Q: A lysine juts from a helix near the start of this target, a bacterial nuclease or one domain of it, and faces a nanobody.

The target is: MNEKHIEKKLREAVRGMGGIAAKFVSPGWDGVPDRLLLFSGGKAAFVEVKKPGGKLKPLQQKRKRQLEALGFKVYVLDGIEQIGGILDDIQTT

The starting nanobody is: EVQLVESGGGLVQAGESLRLSCAASGSISNIIIMGWYRQPPGKQREGVAAIDDDGPAGYAESVKGRFAISKANAKNTVYLQMNSLRPEDTAVYYCKVITSSRNYWGQGTQVTVSS

Predicted structure:
């Protein structure tokens, strides 16, 4: 299982809920999560997709904390077994 | 309405095995992911294992080498073989099916592992 496969399954599952899984790019703000999930009702979450066992780099950890301090949910996704729980967590806010 | 029904839970001793089953009451179309999740006492629900049609199964690090997920060819049943059980595997186990249009959850089955 690789990062591309995991990201594909995330995007398919998000679309199945009527959401958008967009690539998030912020020039000049390094280390931001590279996926933004958008759902009806103004719900948003960030996801950093890693290959299995992959870890956030230090700057990515800092960005995750910054976004969480603003009230956004930020997930590290390194296996398809995590996708169902992430989607449930987003829906139960 | 299609329902997911888990079975195979129970009380076992550490080191023993259990096999969980999850059966759908009818047909489910356009399955993306079938998976098992668990909620340990006083903790958040966590992913355990998942399978799709395209690639290898995914496992949480804490269960790799001990648990095996599989599915029947008819796509109506998913199994979780749980070997070498430990007290920390104690949880309510839930089946979930993610499709292109909706998701299905089971009601959960209790697994208790005593030392």
């Amino acid at each position: 299982m690789n990062e591309k496969h995991i990201e594909k399954k995330l995007r398919e599952a998000v679309r199945g809920m009527g959401g958008i899984a967009a690539k998030f790019v912020s020039p000049g703000w390094d280390g931001v999560p590279d996926r933004l999930l958008l759902f009806s009702g103004g719900k948003a979450a960030f996801v950093e997709v890693k290959k299995p066992g992959g870890k956030l780099k230090p700057l990515q950890q800092k960005r995750k904390r910054q976004l969480e301090a603003l009230g956004f949910k930020v997930y590290v996704l390194d296996g398809i077994e995590q996708i169902g729980g992430i989607l449930d967590d987003i829906q139960t806010t | 309405e299609v329902q997911l029904v888990e079975s195979g839970g129970g009380l076992v001793q550490a080191g023993e095995s259990l096999r969980l089953s999850c059966a759908a009451s009818g047909s489910i179309s356009n399955i993306i992911i079938m998976g098992w999740y668990r909620q340990p006492p006083g903790k958040q629900r966590e992913g355990v294992a998942a399978i799709d049609d395209d690639g290898p199964a995914g496992y949480a690090e804490s269960v790799k080498g001990r648990f095996a997920i599989s599915k029947a060819n008819a796509k109506n049943t998913v199994y979780l073989q749980m070997n070498s059980l430990r007290p920390e595997d104690t949880a309510v186990y839930y089946c979930k099916v993610i499709t292109s249009s909706r998701n299905y959850w089971g009601q959960g089955t209790q697994v208790t592992v005593s030392s």

With each chain numbered sequentially, how do they meet?

A: Every structure and binding outcome here is a prediction, and none is measured. That lysine, Lys9, and the target's His5 meet the nanobody's Asp52 and Asp54 in CDR2. The binder's Ile32, Ile33, Ala50 and Ile98 rest against target Glu12, Ile83, Ile80 and Ala13, respectively. Its Tyr37, Arg45, Lys96 and Trp105 gather around target Gly84 and Asp88. Each variant is compared with the parent, the best design so far.

Q: Is predicted binding worse or better with glycine in place of the binder's Pro56 and threonine in place of Arg102?

A: Neither, so the parent stays. In CDR2, Gly56 gives up proline's packing against target Met1, while CDR3 position 102 only grazes Gly16 either way. The binder's Asp53 gains a salt bridge to Lys9 but nears the like-charged Glu12, and Asp54 stops packing against Lys9.

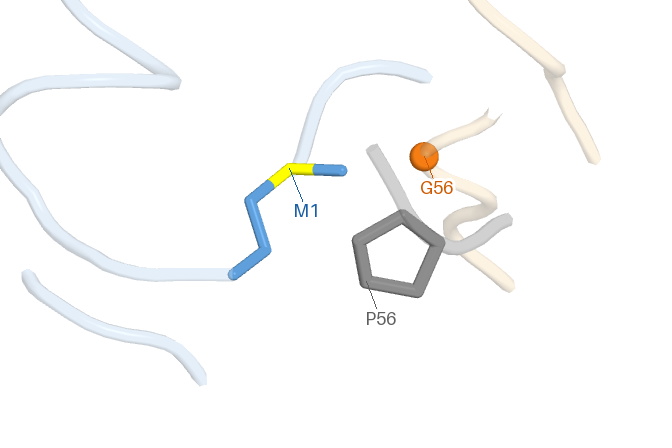
Glycine in place of Pro56 beside Met1, with the old side chain gray, the new residue orange and the target blue. Throughout, dashed lines are the polar contacts of just the one model drawn; the description keeps to bonds found in a majority of the models.

Q: Claim: glycine in place of Pro56 with serine in place of Gly58 improves predicted binding. Agree or disagree?

A: Agree, and this becomes the parent. Gly58 in CDR2 hardly reaches the target, whereas serine's hydroxyl can hydrogen-bond to Glu81, and that bond appears. The other shifts repeat those of the previous Gly56 variant, which suggests serine supplies the gain.

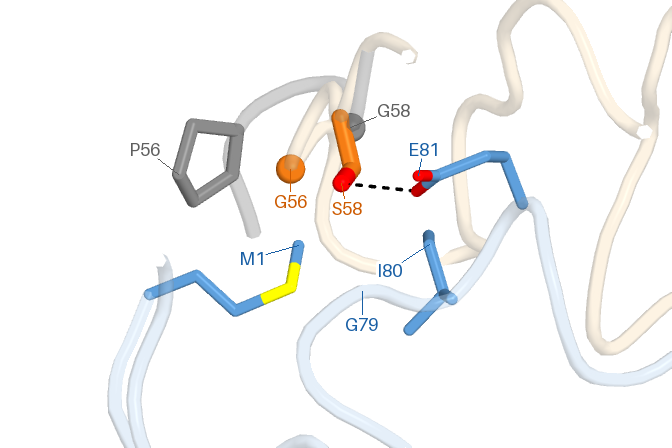
Serine in place of Gly58 and glycine in place of Pro56, with target Met1, Ile80 and Glu81.

Q: Would I regret ordering threonine in place of Ala50 with glutamine in place of Ser58?

A: Probably; predicted binding is far worse, and no reliable pose emerges. Ala50 in CDR2 nestles against target Ile80 and Glu81, and Ser58 bonds to Glu81. Both replacements are larger, so crowding is plausible.

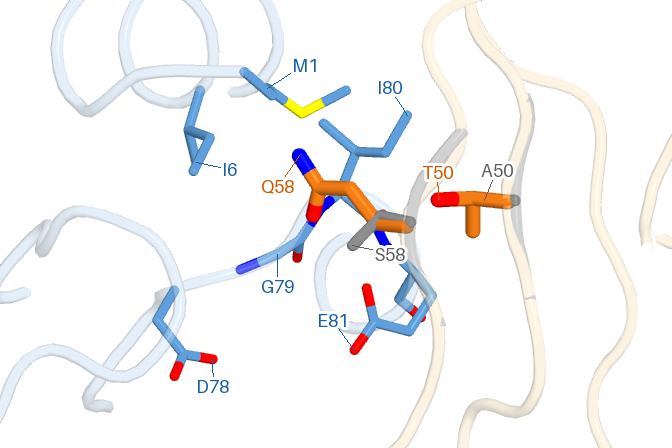
Threonine in place of Ala50 and glutamine in place of Ser58, laid onto the parent's pose near target Ile80 and Glu81.

Q: Does threonine in place of Ala57, with leucine in place of Asn103, sacrifice predicted binding strength?

A: No, it is preserved, and the parent stays. CDR2 position 57 skims target Met1 either way. In CDR3, Leu103 packs against Met17, which asparagine only brushes, but this hydrophobic match brings no evident gain.

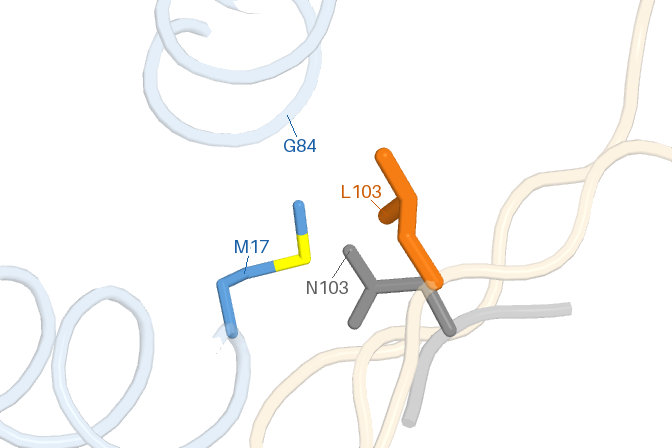
Leucine in place of Asn103, with target Met17 and Gly84.

Q: Is predicted binding lower or higher with leucines in place of Ala50 and Gly56?

A: Far lower, with no dependable pose. Leucine may be too bulky for alanine's spot against target Ile80 and Glu81, or may constrain the loop where Gly56 skirts Met1.

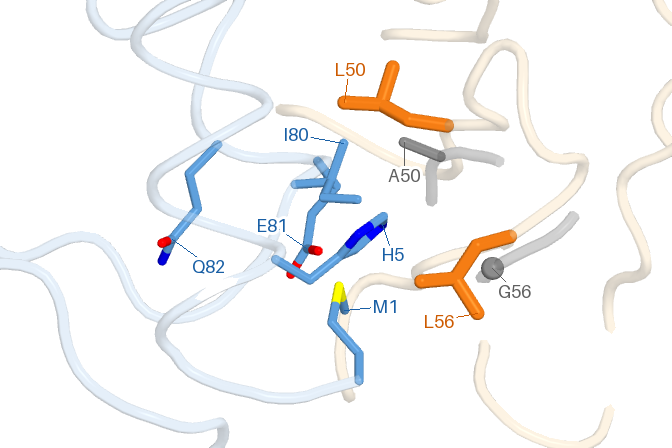
Leucines in place of Ala50 and Gly56, near target Met1, Ile80 and Glu81.

Q: Is modelled binding worse or better with threonine in place of Asp52 and valine in place of Thr99?

A: Much worse, and the placement is uncertain. Asp52 hydrogen-bonds to target His5 and lies against Lys9 and Ile80, while Thr99 in CDR3 merely grazes Gly16. Losing the carboxylate is the likelier cause.

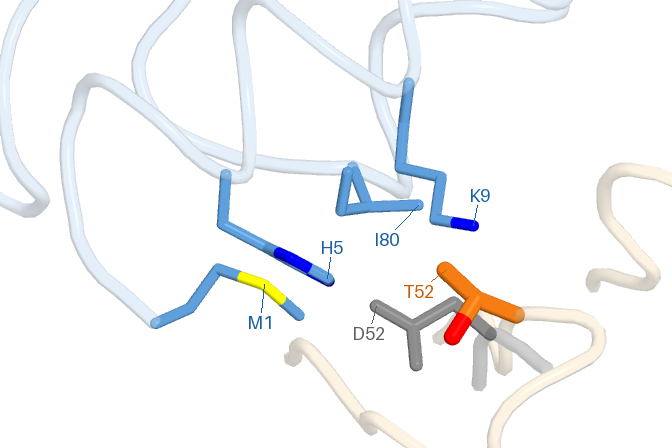
Threonine in place of Asp52, with target His5, Lys9 and Ile80.

Q: Claim: glycine in place of Ile32 with tyrosine in place of Asp52 makes a better predicted binder. Agree or disagree?

A: Disagree; it is predicted to be far worse, without a convincing pose. Glycine removes the CDR1 side chain resting on target Glu12, and tyrosine puts a large neutral ring where aspartate bonds to His5. Either could be responsible.

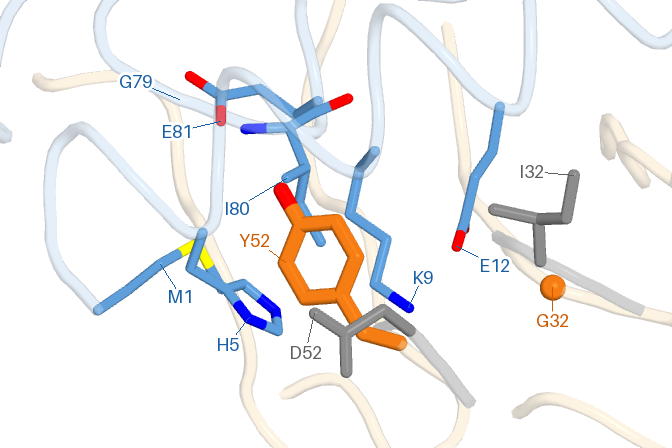
Glycine in place of Ile32 and tyrosine in place of Asp52, laid onto the parent's pose near target His5, Lys9 and Glu12.

Q: Would I regret tyrosine in place of Ile33 with lysine in place of Ser100?

A: Probably; expected binding falls sharply and no pose is trustworthy. Ile33 in CDR1 meets target Ile83, where an aromatic ring may not fit. Ser100 in CDR3 only skims Gly16.

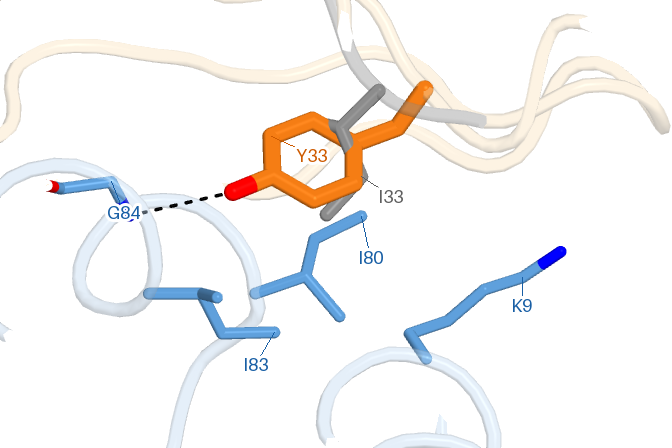
Tyrosine in place of Ile33, near target Lys9, Ile80 and Ile83.

Q: Does arginine in place of Ser58, with leucine in place of Arg102, sacrifice predicted strength?

A: Yes, heavily, leaving no reliable pose. Arg102 has little contact to lose. Arg58 might seem a good partner for target Glu81, but it may be too long for the space where serine bonds.

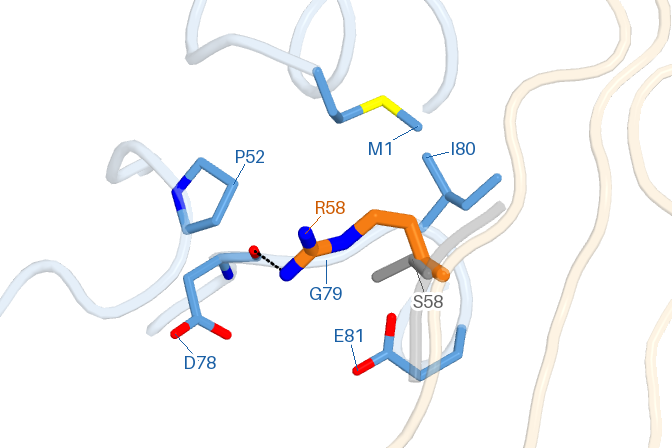
Arginine in place of Ser58, near target Gly79, Ile80 and Glu81.

Q: Is predicted binding lower or higher with glutamate in place of Asp54 and glycine in place of Arg102?

A: Higher, making this the parent. Asp54 forms a salt bridge with target Lys9; the longer glutamate reaches Lys8 too and packs against Lys9 as well as His5. Gly102 makes a backbone-to-backbone hydrogen bond with Gly16, perhaps helped by its flexibility. The binder's Tyr37 and Asn103 also settle against Glu81 and Met17, respectively. Either substitution could account for the gain.

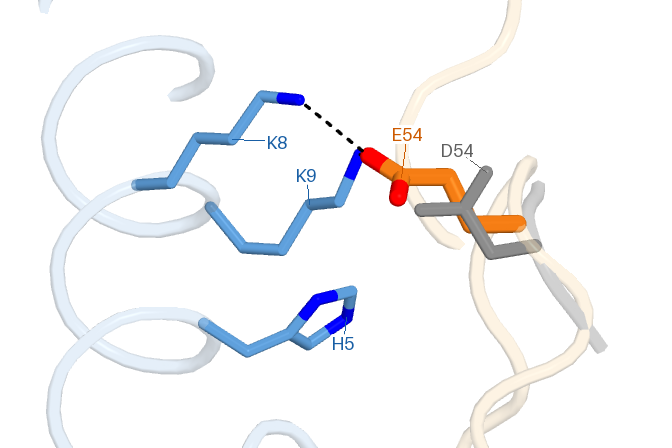
Glutamate in place of Asp54, with target His5, Lys8 and Lys9.

Q: Is predicted binding worse or better with valine in place of Ile33 and lysine in place of Ser100?

A: Worse. The shorter valine loses target Ile83, and the binder's Glu54 no longer packs against Lys9. Position 100 only brushes Arg15 and Gly16 either way, so lost packing seems likelier, though lysine's charge near Arg15 could matter.

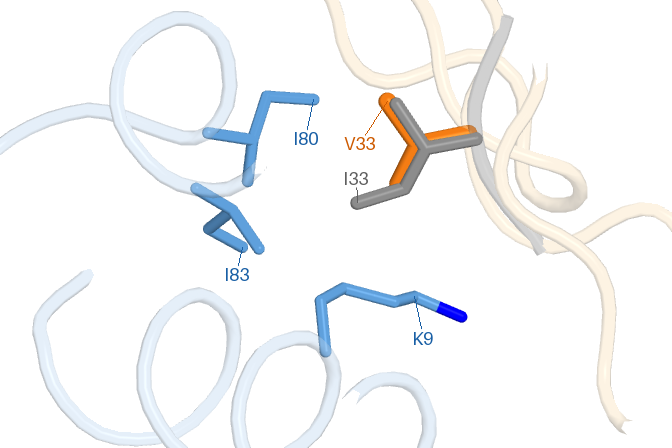
Valine in place of Ile33, with target Lys9, Ile80 and Ile83.

Q: Claim: arginine in place of Ser58 with tyrosine in place of Asn103 improves predicted binding. Agree or disagree?

A: Disagree; the prediction is far worse, with no credible pose. The substitutions replace serine's bond to target Glu81 and asparagine's contact with Met17. Arg58 now accompanies a collapse with different partners, making it the main suspect.

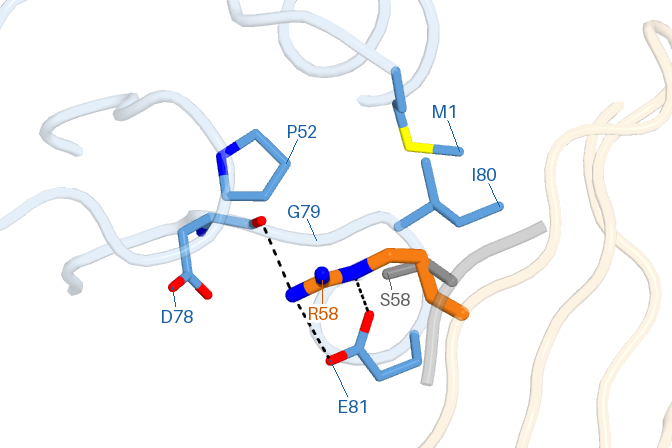
Arginine in place of Ser58, beside target Asp78, Ile80 and Glu81.

Q: Would I regret aspartate in place of Glu54 with leucine in place of Ile98?

A: Probably; predicted binding gets worse. Aspartate keeps the salt bridge to target Lys9 but falls short of Lys8, supporting the value of glutamate's reach. In CDR3, Leu98 also leaves Ala13 for Ile83 and Gly84, and the binder's Lys96 regains a salt bridge to Asp88.

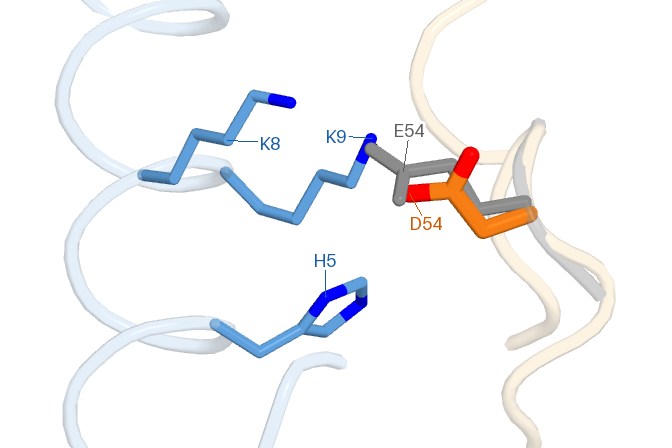
Aspartate in place of Glu54, with target His5, Lys8 and Lys9.

Q: Does threonine in place of Ala57, with histidine in place of Lys96, sacrifice modelled strength?

A: No, it improves, and this is the new parent. His96 in CDR3 still lies against target Gly84, though without lysine's hydrogen bond to its backbone. The binder's Tyr37 gains a bond to Gly85's backbone, Ile98 takes over Ile83 from Ile33, and Asn103 slips off Met17. Thr57 still only skims Met1, so the likelier benefit is a ring fitting the flat helix surface that glycines leave.

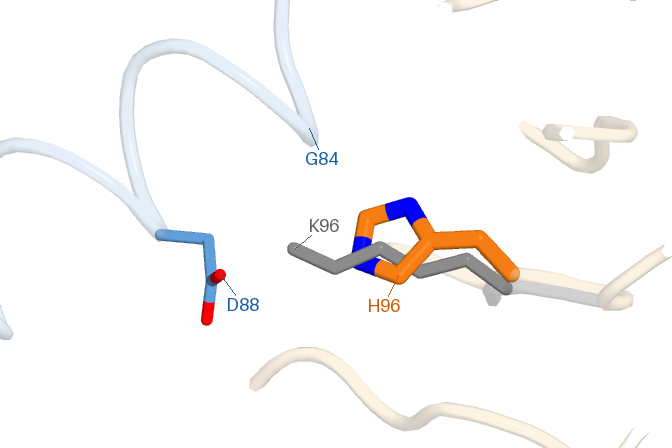
Histidine in place of Lys96, with target Gly84 and Asp88.

Q: Is predicted binding lower or higher with valine in place of Ala50 and glutamate in place of Asp52?

A: Lower. Val50 keeps target Ile80 and Glu81, and Glu52 keeps the His5 bond while adding a salt bridge to Lys9. However, the binder's Asp53 loses its own bridge to Lys9, and Tyr37 loses its Gly85 bond. The extra bulk may shift the fit.

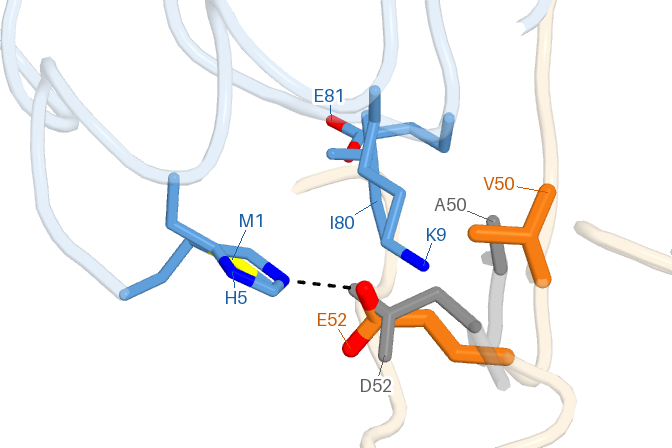
Valine in place of Ala50 and glutamate in place of Asp52, near target His5, Lys9, Ile80 and Glu81.

Q: Is expected binding worse or better with leucine in place of Asp52 and asparagine in place of Ile98?

A: Far worse. Leu52 packs against target Met1, Lys9 and Ile80 but cannot hydrogen-bond to His5. Polar Asn98 keeps Ala13 and loses Ile83, and Asp53's bridge to Lys9 disappears. Each substitution seems to put the wrong chemistry at its site.

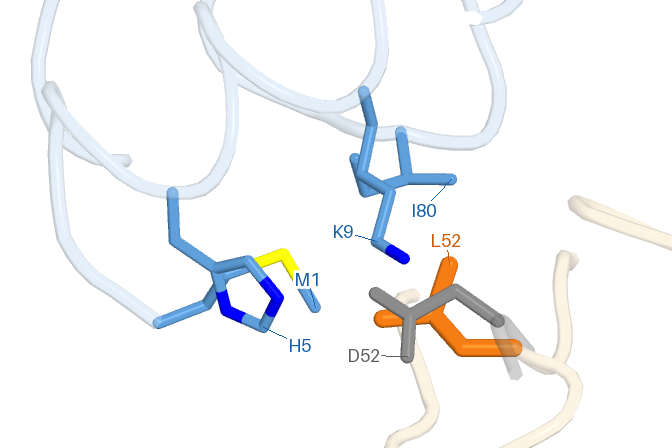
Leucine in place of Asp52, with target Met1, His5, Lys9 and Ile80.

Q: Claim: valine in place of Ile32 with glycine in place of Asp53 improves predicted binding. Agree or disagree?

A: Disagree; the prediction worsens. Val32 still rests on target Glu12. Gly53 removes a like charge near Glu12 but also the salt bridge to Lys9, and neighboring Glu54 stops packing against His5 and Lys9. Those losses apparently outweigh the relief.

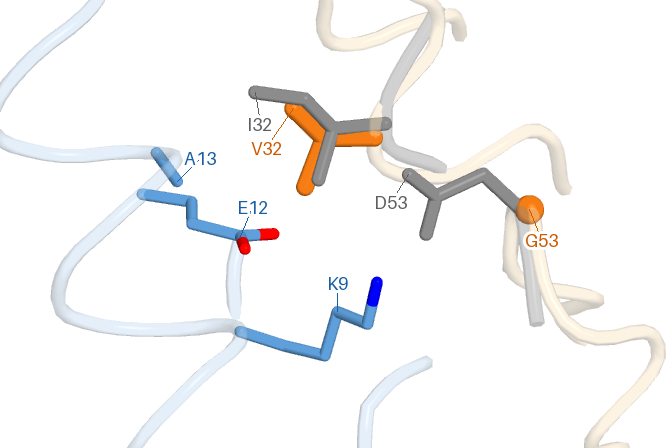
Valine in place of Ile32 and glycine in place of Asp53, with target Lys9, Glu12 and Ala13.

Q: Would I regret lysine in place of His96 with serine in place of Thr99?

A: Probably; predicted binding drops. Lysine bonds to target Gly84's backbone and forms a salt bridge with Asp88, yet the binder's Tyr37 loses Gly85 and Ile98 loses Ile83. Position 99 only grazes Gly16 either way, so this again points to histidine's fit.

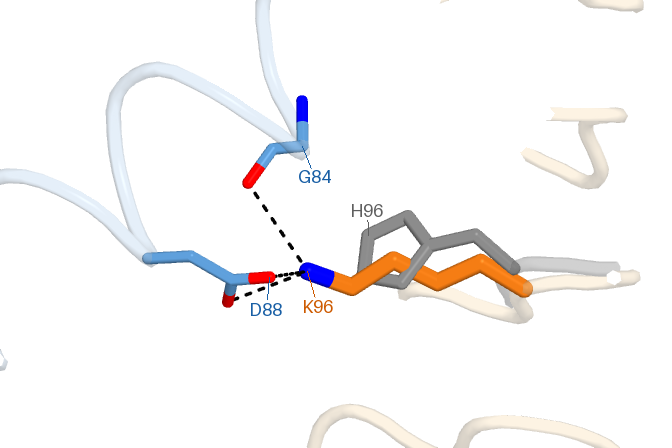
Lysine in place of His96, with target Gly84 and Asp88.

Q: Which design comes out best?

A: The one carrying Glu54, Gly56, Thr57, Ser58, His96 and Gly102. It has a confidently modelled interface and is predicted to bind far better than the start.

Its sequence is: EVQLVESGGGLVQAGESLRLSCAASGSISNIIIMGWYRQPPGKQREGVAAIDDEGGTSYAESVKGRFAISKANAKNTVYLQMNSLRPEDTAVYYCHVITSSGNYWGQGTQVTVSS

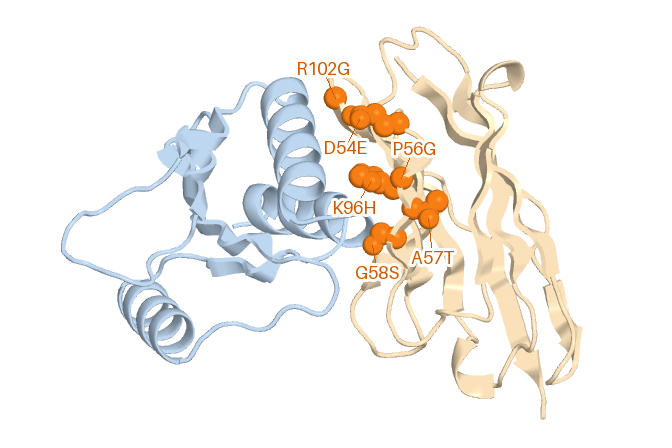
The final complex, with the target pale blue, the binder pale orange and side chains that differ from the start as orange spheres.

Q: What does this target want from a binder?

A: The predictions favor acidic side chains facing the target's His5, Lys8 and Lys9: aspartates at binder positions 52 and 53, and a longer glutamate at 54. Near target Ile80 and Glu81, they favor small residues, alanine at 50 and a hydrogen-bonding serine at 58. The binder's Tyr37, His96 and Trp105 cover the helix around Gly84, isoleucines at 32 and 98 supply packing, and Gly102 meets Gly16 backbone to backbone.

Since the substitutions come in pairs, individual credit remains an inference. Still, the predictions argue against bulk at 50 or 58, a neutral residue at 52, and replacing Ile33 or Ile98. They also discourage chasing a new salt bridge at the expense of neighboring contacts.